User: My target is a carboxypeptidase regulatory-like domain-containing protein from Pirellulaceae. What is the site like where my minibinder sits?

Target: MKNRFLVVLLFGSLLLVGCQGGDTEAVTGTVTLDGTPLPNAEIVFTPEEGGRPGSAITNDSGKYDLRYTVDKPGAPAGKYTVVIRTGTSKLGSDGSEVKVPEVVPAKYNRKTELTAEIIDGRTNQFDFDLKSSN

Starting binder: SVDEDFDRVIDNPENFDEEQLEALMDAALREVVEKGDSDDLQWAFRRVKQVYVDAREAREAAANQ

A model of the two together, with the target as the first chain:
Amino acid sequence: MKNRFLVVLLFGSLLLVGCQGGDTEAVTGTVTLDGTPLPNAEIVFTPEEGGRPGSAITNDSGKYDLRYTVDKPGAPAGKYTVVIRTGTSKLGSDGSEVKVPEVVPAKYNRKTELTAEIIDGRTNQFDFDLKSSN
Amino acid sequence: SVDEDFDRVIDNPENFDEEQLEALMDAALREVVEKGDSDDLQWAFRRVKQVYVDAREAREAAANQ
């Protein structure tokens, strides 16, 4: 287990390691497209063995923090297929629906080749450096 | 609440038809007007929108049979 973190850790560090097997593990990372942070992109981790996906939206720095439910971050340990896309809609501040153009190639989207393995007790950071061509 | 309804959709998308999904998305748009935007609401809207798009594509694929 992650050792240390869970509160870790010190002299009251009760723990370090697998405090308990939670249902989900924290998952973070960054997304770039052609070397530039890709904001406002949806990233979806779909478990290869089935079940509820985890997802996030990248911020202005291209960073994401995966969410499983509205109240629970992360995703369960296991192997995942990863889809990244920008061509979706978001809420405008005036209550309108704002459509966003798709800029992510199919090999990271509908025909994704991206995968990740989330491991209990480890740092799960996945950075995706996408290329618009090649 | 809108949050609880969105979680139900994400857990069991097959239990919702397109009209129900449209109503949930409209509720999210109204919530932005009444209470302001939030990261939770943006996340939930995108997830439900994708469920709706997937359902519509499946219906259109079946109609082309």
């Amino acid at each position: 287990m992650k050792n240390r973190f869970l509160v870790v850790l010190l002299f009251g560090s009760l723990l370090l390691v697998g405090c308990q097997g939670g249902d989900t593990e924290a998952v973070t990372g960054t997304v770039t497209l052609d070397g530039t942070p890709l904001p406002n992109a949806e990233i979806v981790f779909t478990p290869e063995e089935g079940g509820r996906p985890g997802s996030a939206i990248t911020n202005d720095s291209g960073k994401y923090d995966l969410r499983y439910t509205v109240d629970k971050p992360g995703a369960p340990a296991g192997k995942y297929t990863v889809v990244i896309r920008t061509g979706t809609s978001k809420l405008g501040s005036d209550g309108s629906e704002v459509k966003v153009p798709e800029v992510v190639p199919a090999k990271y989207n509908r025909k994704t080749e991206l995968t990740a393995e989330i491991i209990d007790g480890r740092t799960n950071q996945f950075d995706f450096d996408l290329k618009s061509s090649n | 609440s809108v949050d609880e309804d969105f979680d139900r959709v994400i857990d069991n998308p097959e239990n919702f038809d397109e009209e129900q999904l449209e109503a949930l998305m409209d509720a999210a748009l109204r919530e932005v007007v009444e209470k302001g935007d939030s990261d939770d609401l943006q996340w939930a809207f995108r997830r439900v929108k994708q469920v709706y798009v997937d359902a519509r594509e499946a219906r259109e694929a079946a109609a082309n049979q």

Reply: The site spans several strands and loops. Target Arg52 and Val70 lie near the binder's first helix, target Leu91 and Gly95 meet the second, and the third runs across target Asn40, Glu42 and Ser55. All the structures and outcomes here come from computed models of the interface, not from measurements.

User: Take each binder mutation against the parent sequence, meaning the best design so far. What does threonine in place of Val32 do in helix 2?

Reply: The calculation is indifferent, so valine stays. Valine rests against target Leu91, Ser93 and Gly95, while threonine keeps only Ser93. Binder Gln42 gains contact with target Lys90, which may offset the loss.

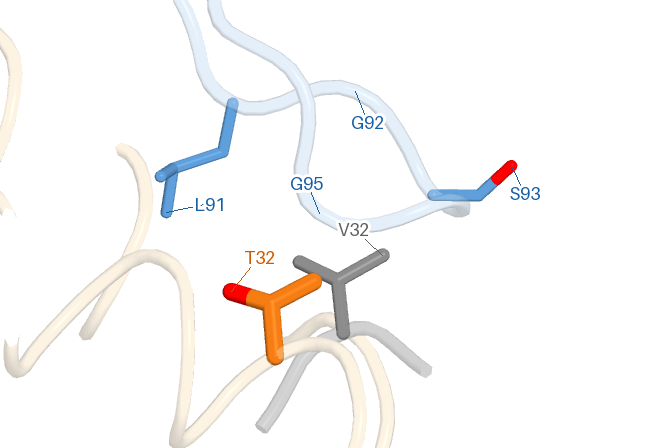
Threonine (orange) in place of Val32 (gray), with target Leu91, Ser93 and Gly95 in blue. The close-ups each come from a single predicted structure, whose polar contacts are dashed; the description keeps to bonds found in a majority of the models.

User: And isoleucine in place of Gln42, in helix 3?

Reply: This step is disfavored. Glutamine lies against target Leu91 and hydrogen-bonds to its backbone. Isoleucine's side chain cannot make that bond, a possible reason why the variant has no reliable placement on the target.

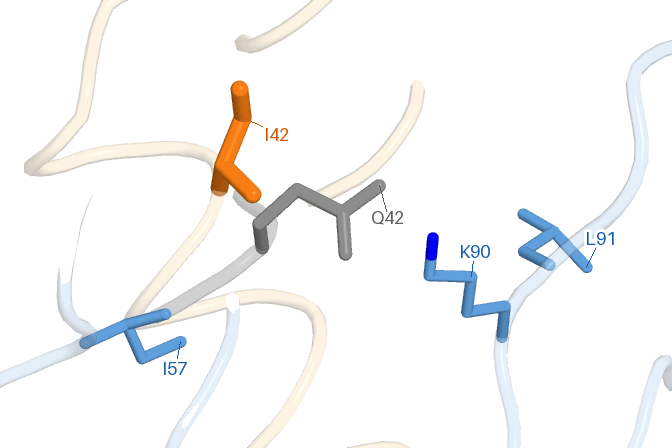
Isoleucine in place of Gln42, with target Ile57, Lys90 and Leu91.

User: What about asparagine in place of Asp7, in helix 1?

Reply: It comes out about even and is not carried forward. The salt bridge to target Arg52 becomes a hydrogen bond, suggesting that a small polar partner can serve without the charge.

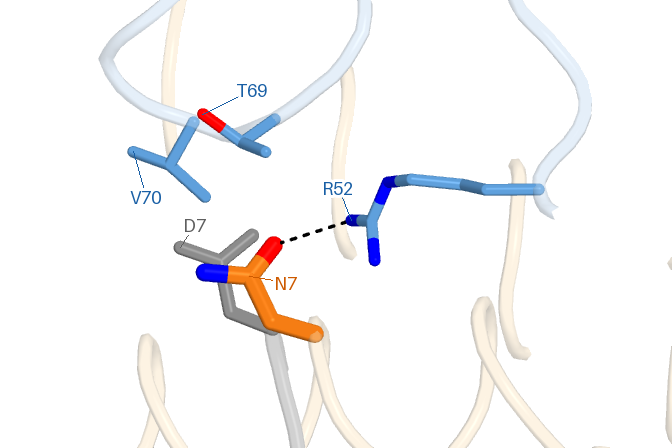
Asparagine in place of Asp7, with target Arg52, Thr69 and Val70.

User: How does isoleucine in place of Val32 fare?

Reply: The calculation disfavors it. Valine's fit against target Leu91, Ser93 and Gly95 gives way to an uncertain complex. Since the similarly sized threonine is tolerated, the extra bulk may be the problem.

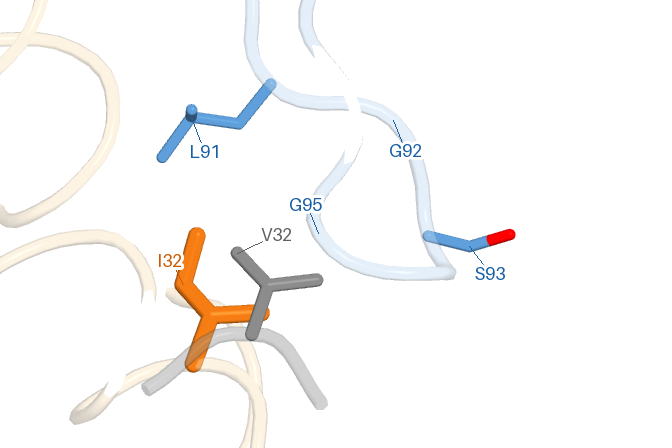
Isoleucine in place of Val32, with target Leu91, Ser93 and Gly95.

User: And tyrosine in place of Leu41, in helix 3?

Reply: That is disfavored too. Leucine makes a nonpolar contact with target Leu91. A large ring may not fit there, but the predicted arrangement is too doubtful to tell.

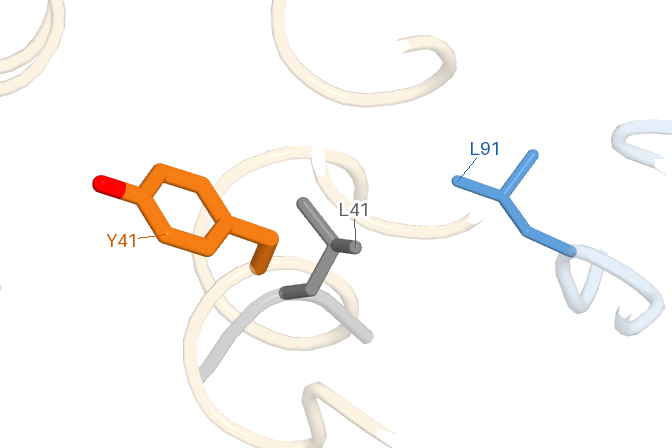
Tyrosine in place of Leu41, with target Leu91.

User: What about tyrosine in place of Asp3, in helix 1?

Reply: The calculation strongly favors it, and Tyr3 enters the parent sequence. Both residues lie against target Val70, but an aromatic ring probably suits that nonpolar side chain better than a carboxylate, which prefers water. Packing also spreads: binder Ile10 reaches target Pro53, and binder Arg47 reaches target Val44 and Ser55.

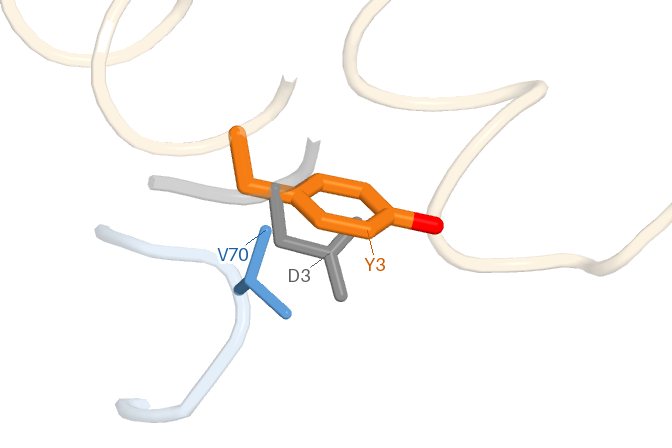
Tyrosine in place of Asp3, with target Val70.

User: What does glycine in place of Asp37 do, in the loop before helix 3?

Reply: It makes little difference, so aspartate remains. Asp37 only grazes target Leu91 and Ser93, and glycine has no consistent contact. A new salt bridge between binder Asp54 and target Arg110 brings no net advantage.

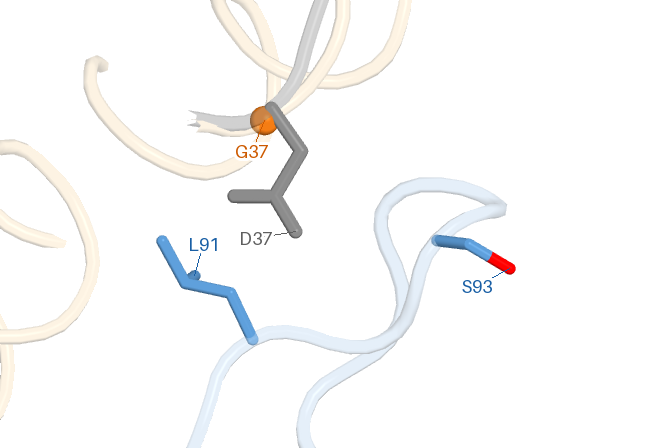
Glycine in place of Asp37, with target Leu91 and Ser93.

User: And leucine in place of Arg46, in helix 3?

Reply: This mutation is heavily disfavored. Leucine preserves the packing against target Glu42, Ile57 and Thr88 but loses arginine's hydrogen bonds to the side chain and backbone of target Asn40. Binder Arg47 and Lys49 also lose some packing. Nonpolar contact alone seems insufficient here.

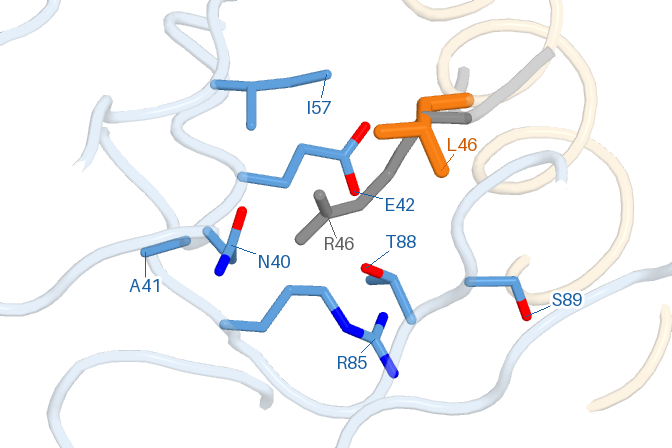
Leucine in place of Arg46, with target Asn40, Glu42, Ile57 and Thr88.

User: How does isoleucine in place of Ala28 fare, in helix 2?

Reply: It is favored, and Ile28 joins Tyr3 in the parent sequence. The contacts do not explain why: either residue only brushes target Leu91, and binder Leu41, Arg46 and Lys49 each lose a packing contact.

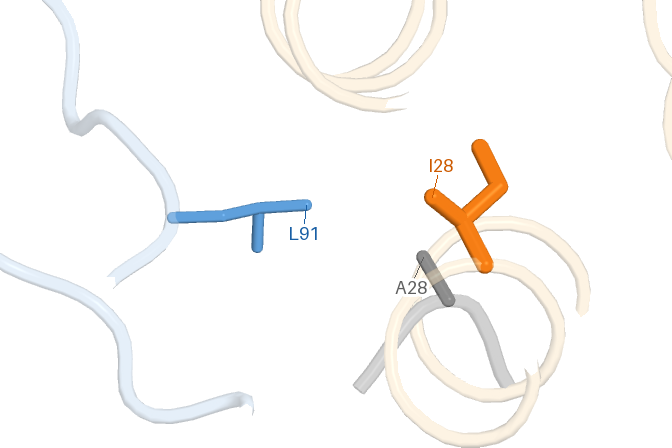
Isoleucine in place of Ala28, with target Leu91.

User: What about glutamate in place of Ile10, in helix 1?

Reply: The calculation disfavors this step. Glutamate still lies against target Arg52 and Pro53, but forms no salt bridge with the arginine. Binder Trp43 loses its bond to the backbone of target Ser55, and binder Arg47 its packing on that serine, so isoleucine may help seat the wider interface.

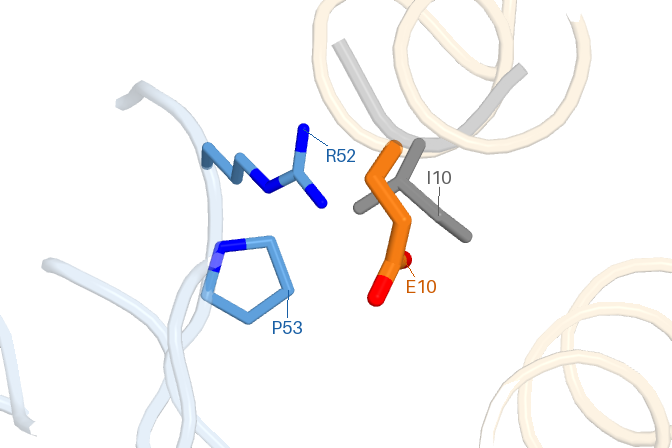
Glutamate in place of Ile10, with target Arg52 and Pro53.

User: And tyrosine in place of Arg46?

Reply: Tyrosine is disfavored. It keeps contact with target Glu42, Ile57 and Lys90 and adds Ser89, but the hydrogen bonds to target Asn40 and Thr88 disappear. As with leucine, packing apparently cannot replace arginine's polar tip.

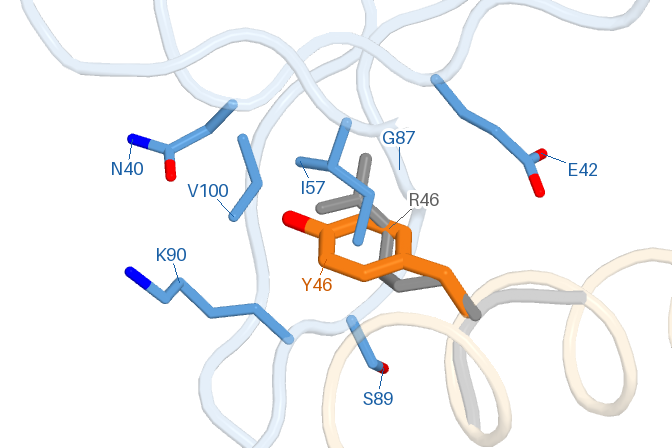
Tyrosine in place of Arg46, with target Asn40, Glu42, Ile57, Ser89 and Lys90.

User: What does threonine in place of Asp37 do?

Reply: The result is essentially level, leaving the parent sequence unchanged. Threonine skims target Leu91 and Ser93 as aspartate does, while binder Arg46 regains packing on target Thr88. Together with glycine, this points to a tolerant loop position.

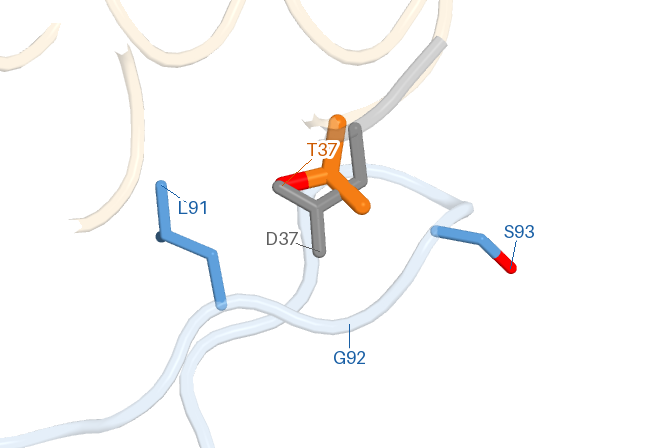
Threonine in place of Asp37, with target Leu91, Gly92 and Ser93.

User: And aspartate in place of Trp43, in helix 3?

Reply: The calculation disfavors it by a wide margin. Tryptophan covers target Arg67, Tyr68, Thr69 and Val70 and hydrogen-bonds to the side chain and backbone of target Ser55. With aspartate no dependable complex emerges, probably because a short, charged group cannot replace that broad ring.

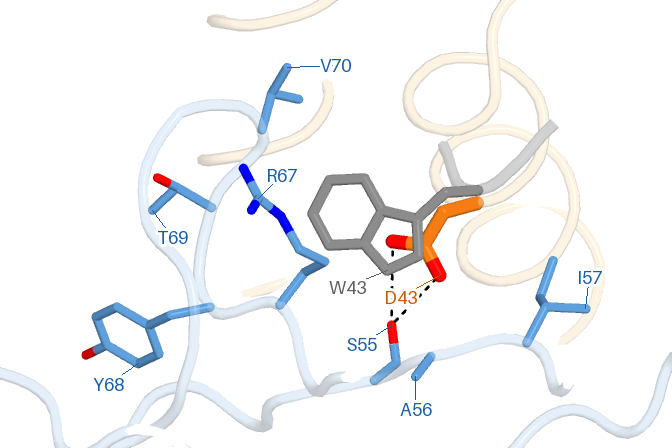
Aspartate in place of Trp43, with target Ser55 and Arg67 through Val70.

User: How does methionine in place of Leu41 fare?

Reply: It is strongly disfavored. In this parent sequence leucine has only a glancing contact with target Leu91, as does methionine. Binder Arg47 moves away from the like-charged target Arg85, which should do no harm, so the contacts leave this result unexplained.

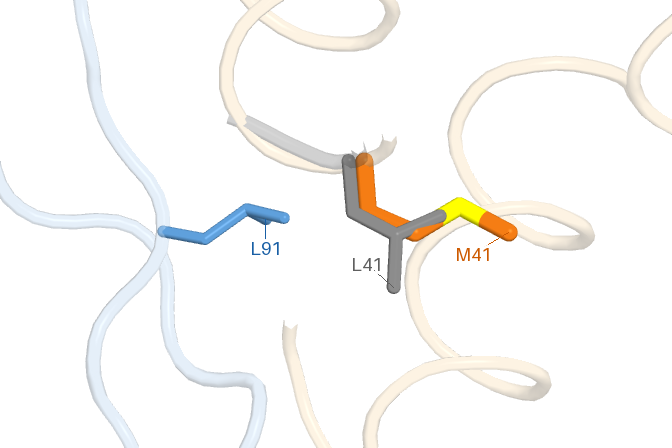
Methionine in place of Leu41, with target Leu91.

User: What about valine in place of Asp11, in helix 1?

Reply: This one is disfavored. Aspartate forms a salt bridge with target Arg52, which valine hardly reaches, and binder Asp7 loses a backbone hydrogen bond with the same arginine. Thinning that polar network is the likely cost.

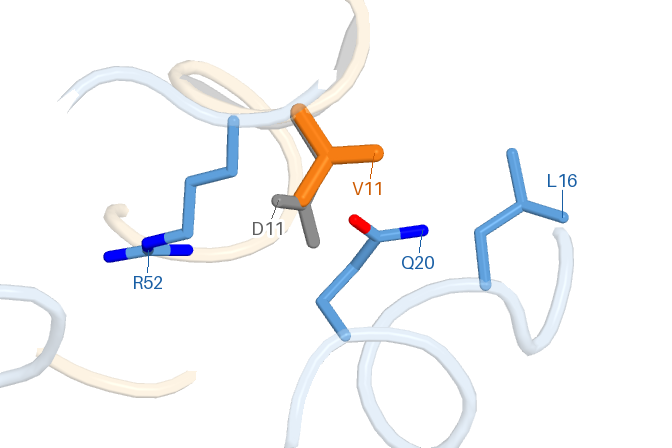
Valine in place of Asp11, with target Arg52 and the old binder overlaid on the new pose.

User: And methionine in place of Phe45, in helix 3?

Reply: The calculation favors keeping phenylalanine. Its ring spans target Leu91 and Glu97, whereas methionine reaches only Leu91, and binder Ile10 loses target Pro53. A flat ring may cover this surface better than a slim, flexible chain.

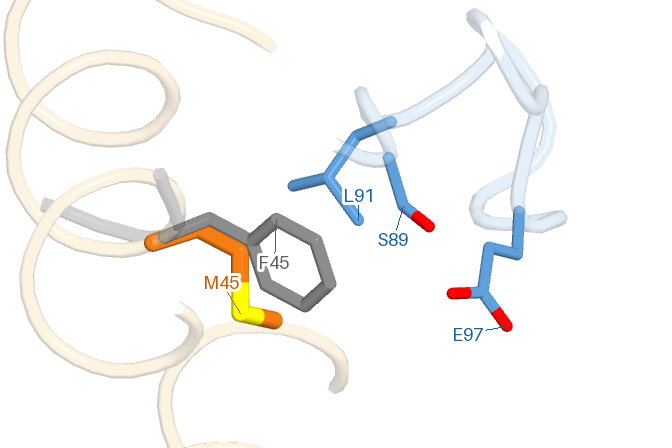
Methionine in place of Phe45, with target Ser89, Leu91 and Glu97.

User: What does histidine in place of Gln50 do, in helix 3?

Reply: It is neither favored nor disfavored, so glutamine stays. Histidine keeps the hydrogen bond to target Arg85, adds one to target Glu42 and touches target Val44. However, binder Arg47 loses its salt bridge to that glutamate, so the changes may cancel.

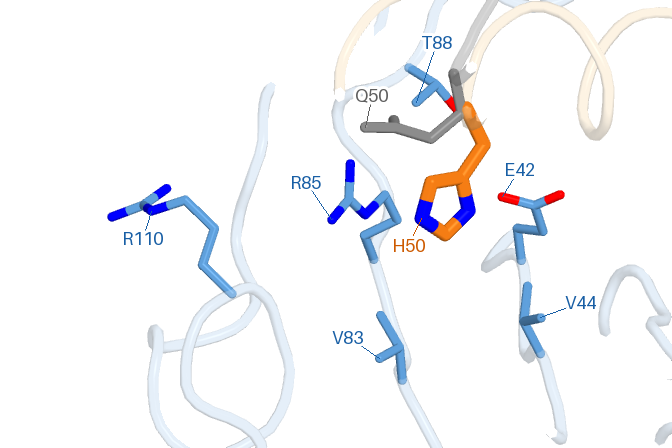
Histidine in place of Gln50, with target Glu42, Val44 and Arg85.

User: How does tyrosine in place of Asp7 fare?

Reply: This step is sharply disfavored. Tyrosine rests on target Arg52 and Thr69 and bonds to the backbone of target Val70, but gives up the salt bridge and backbone hydrogen bond with Arg52. Binder Arg47 also loses its bridge to target Glu42. Given asparagine's earlier tolerance, a compact polar partner for target Arg52 seems to be what matters.

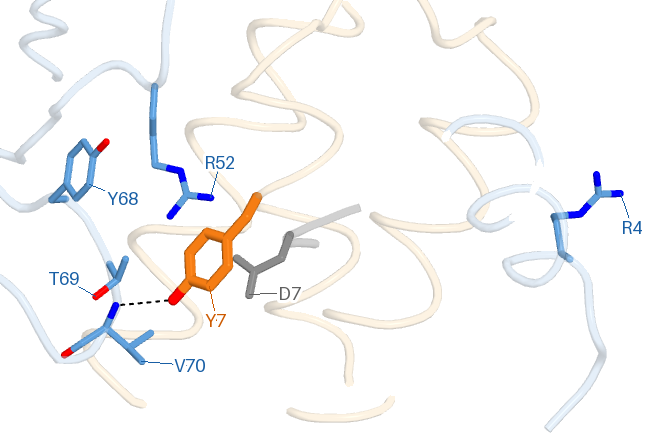
Tyrosine in place of Asp7, with target Arg52, Thr69 and Val70.

User: And lysine in place of Leu29, in helix 2?

Reply: The calculation favors it, and Lys29 is carried forward. Lysine retains leucine's packing on target Leu91 and Gly95 and adds packing and a salt bridge with target Glu97. Its hydrocarbon stem plausibly does leucine's job while its amine pairs with the acid. Binder Val33 also gains contact with target Asp94.

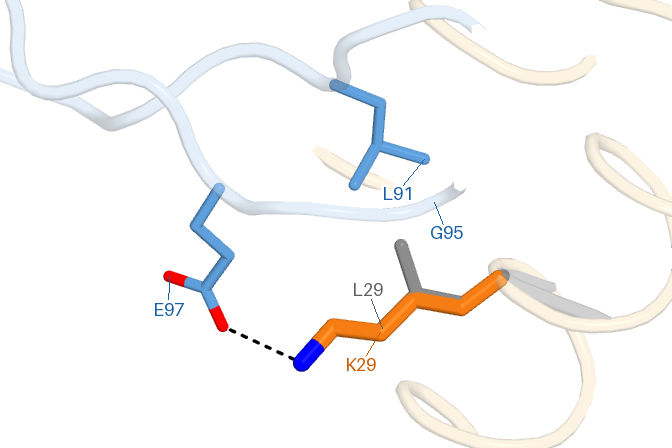
Lysine in place of Leu29, with target Leu91, Gly95 and Glu97.

User: Which design is best overall?

Reply: The one combining Tyr3, Ile28 and Lys29. It is strongly favored over the start, and its interface is confidently predicted.

Its sequence: SVYEDFDRVIDNPENFDEEQLEALMDAIKREVVEKGDSDDLQWAFRRVKQVYVDAREAREAAANQ

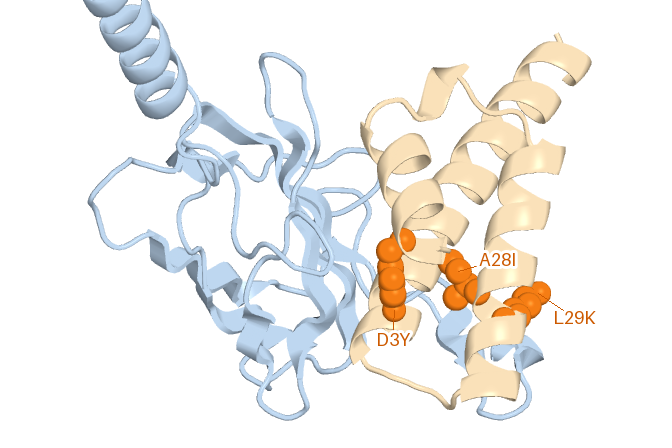
The final complex, with the target pale blue, the binder pale orange and the mutated side chains as orange spheres.

User: So what does this target want from a binder?

Reply: Along binder helix 3, the predictions favor aromatic rings beside hydrogen-bonding side chains: Trp43 over target Ser55 and Arg67 through Val70, Phe45 across target Leu91 and Glu97, Gln42 at the backbone of target Leu91, and Arg46 at target Asn40.

On helix 1, they favor tyrosine at position 3 against target Val70, with a small polar residue at 7, isoleucine at 10 and aspartate at 11 around target Arg52. On helix 2, they favor lysine at 29 for target Glu97 and a valine-sized residue at 32. Binder Ile28 and Leu41 are also preferred, for unclear reasons, while positions 37 and 50 tolerate the mutations tried.

The predictions argue against removing the rings at 43 and 45, enlarging position 32, or trading the polar bonds at 7, 11, 42 and 46 for hydrophobic bulk.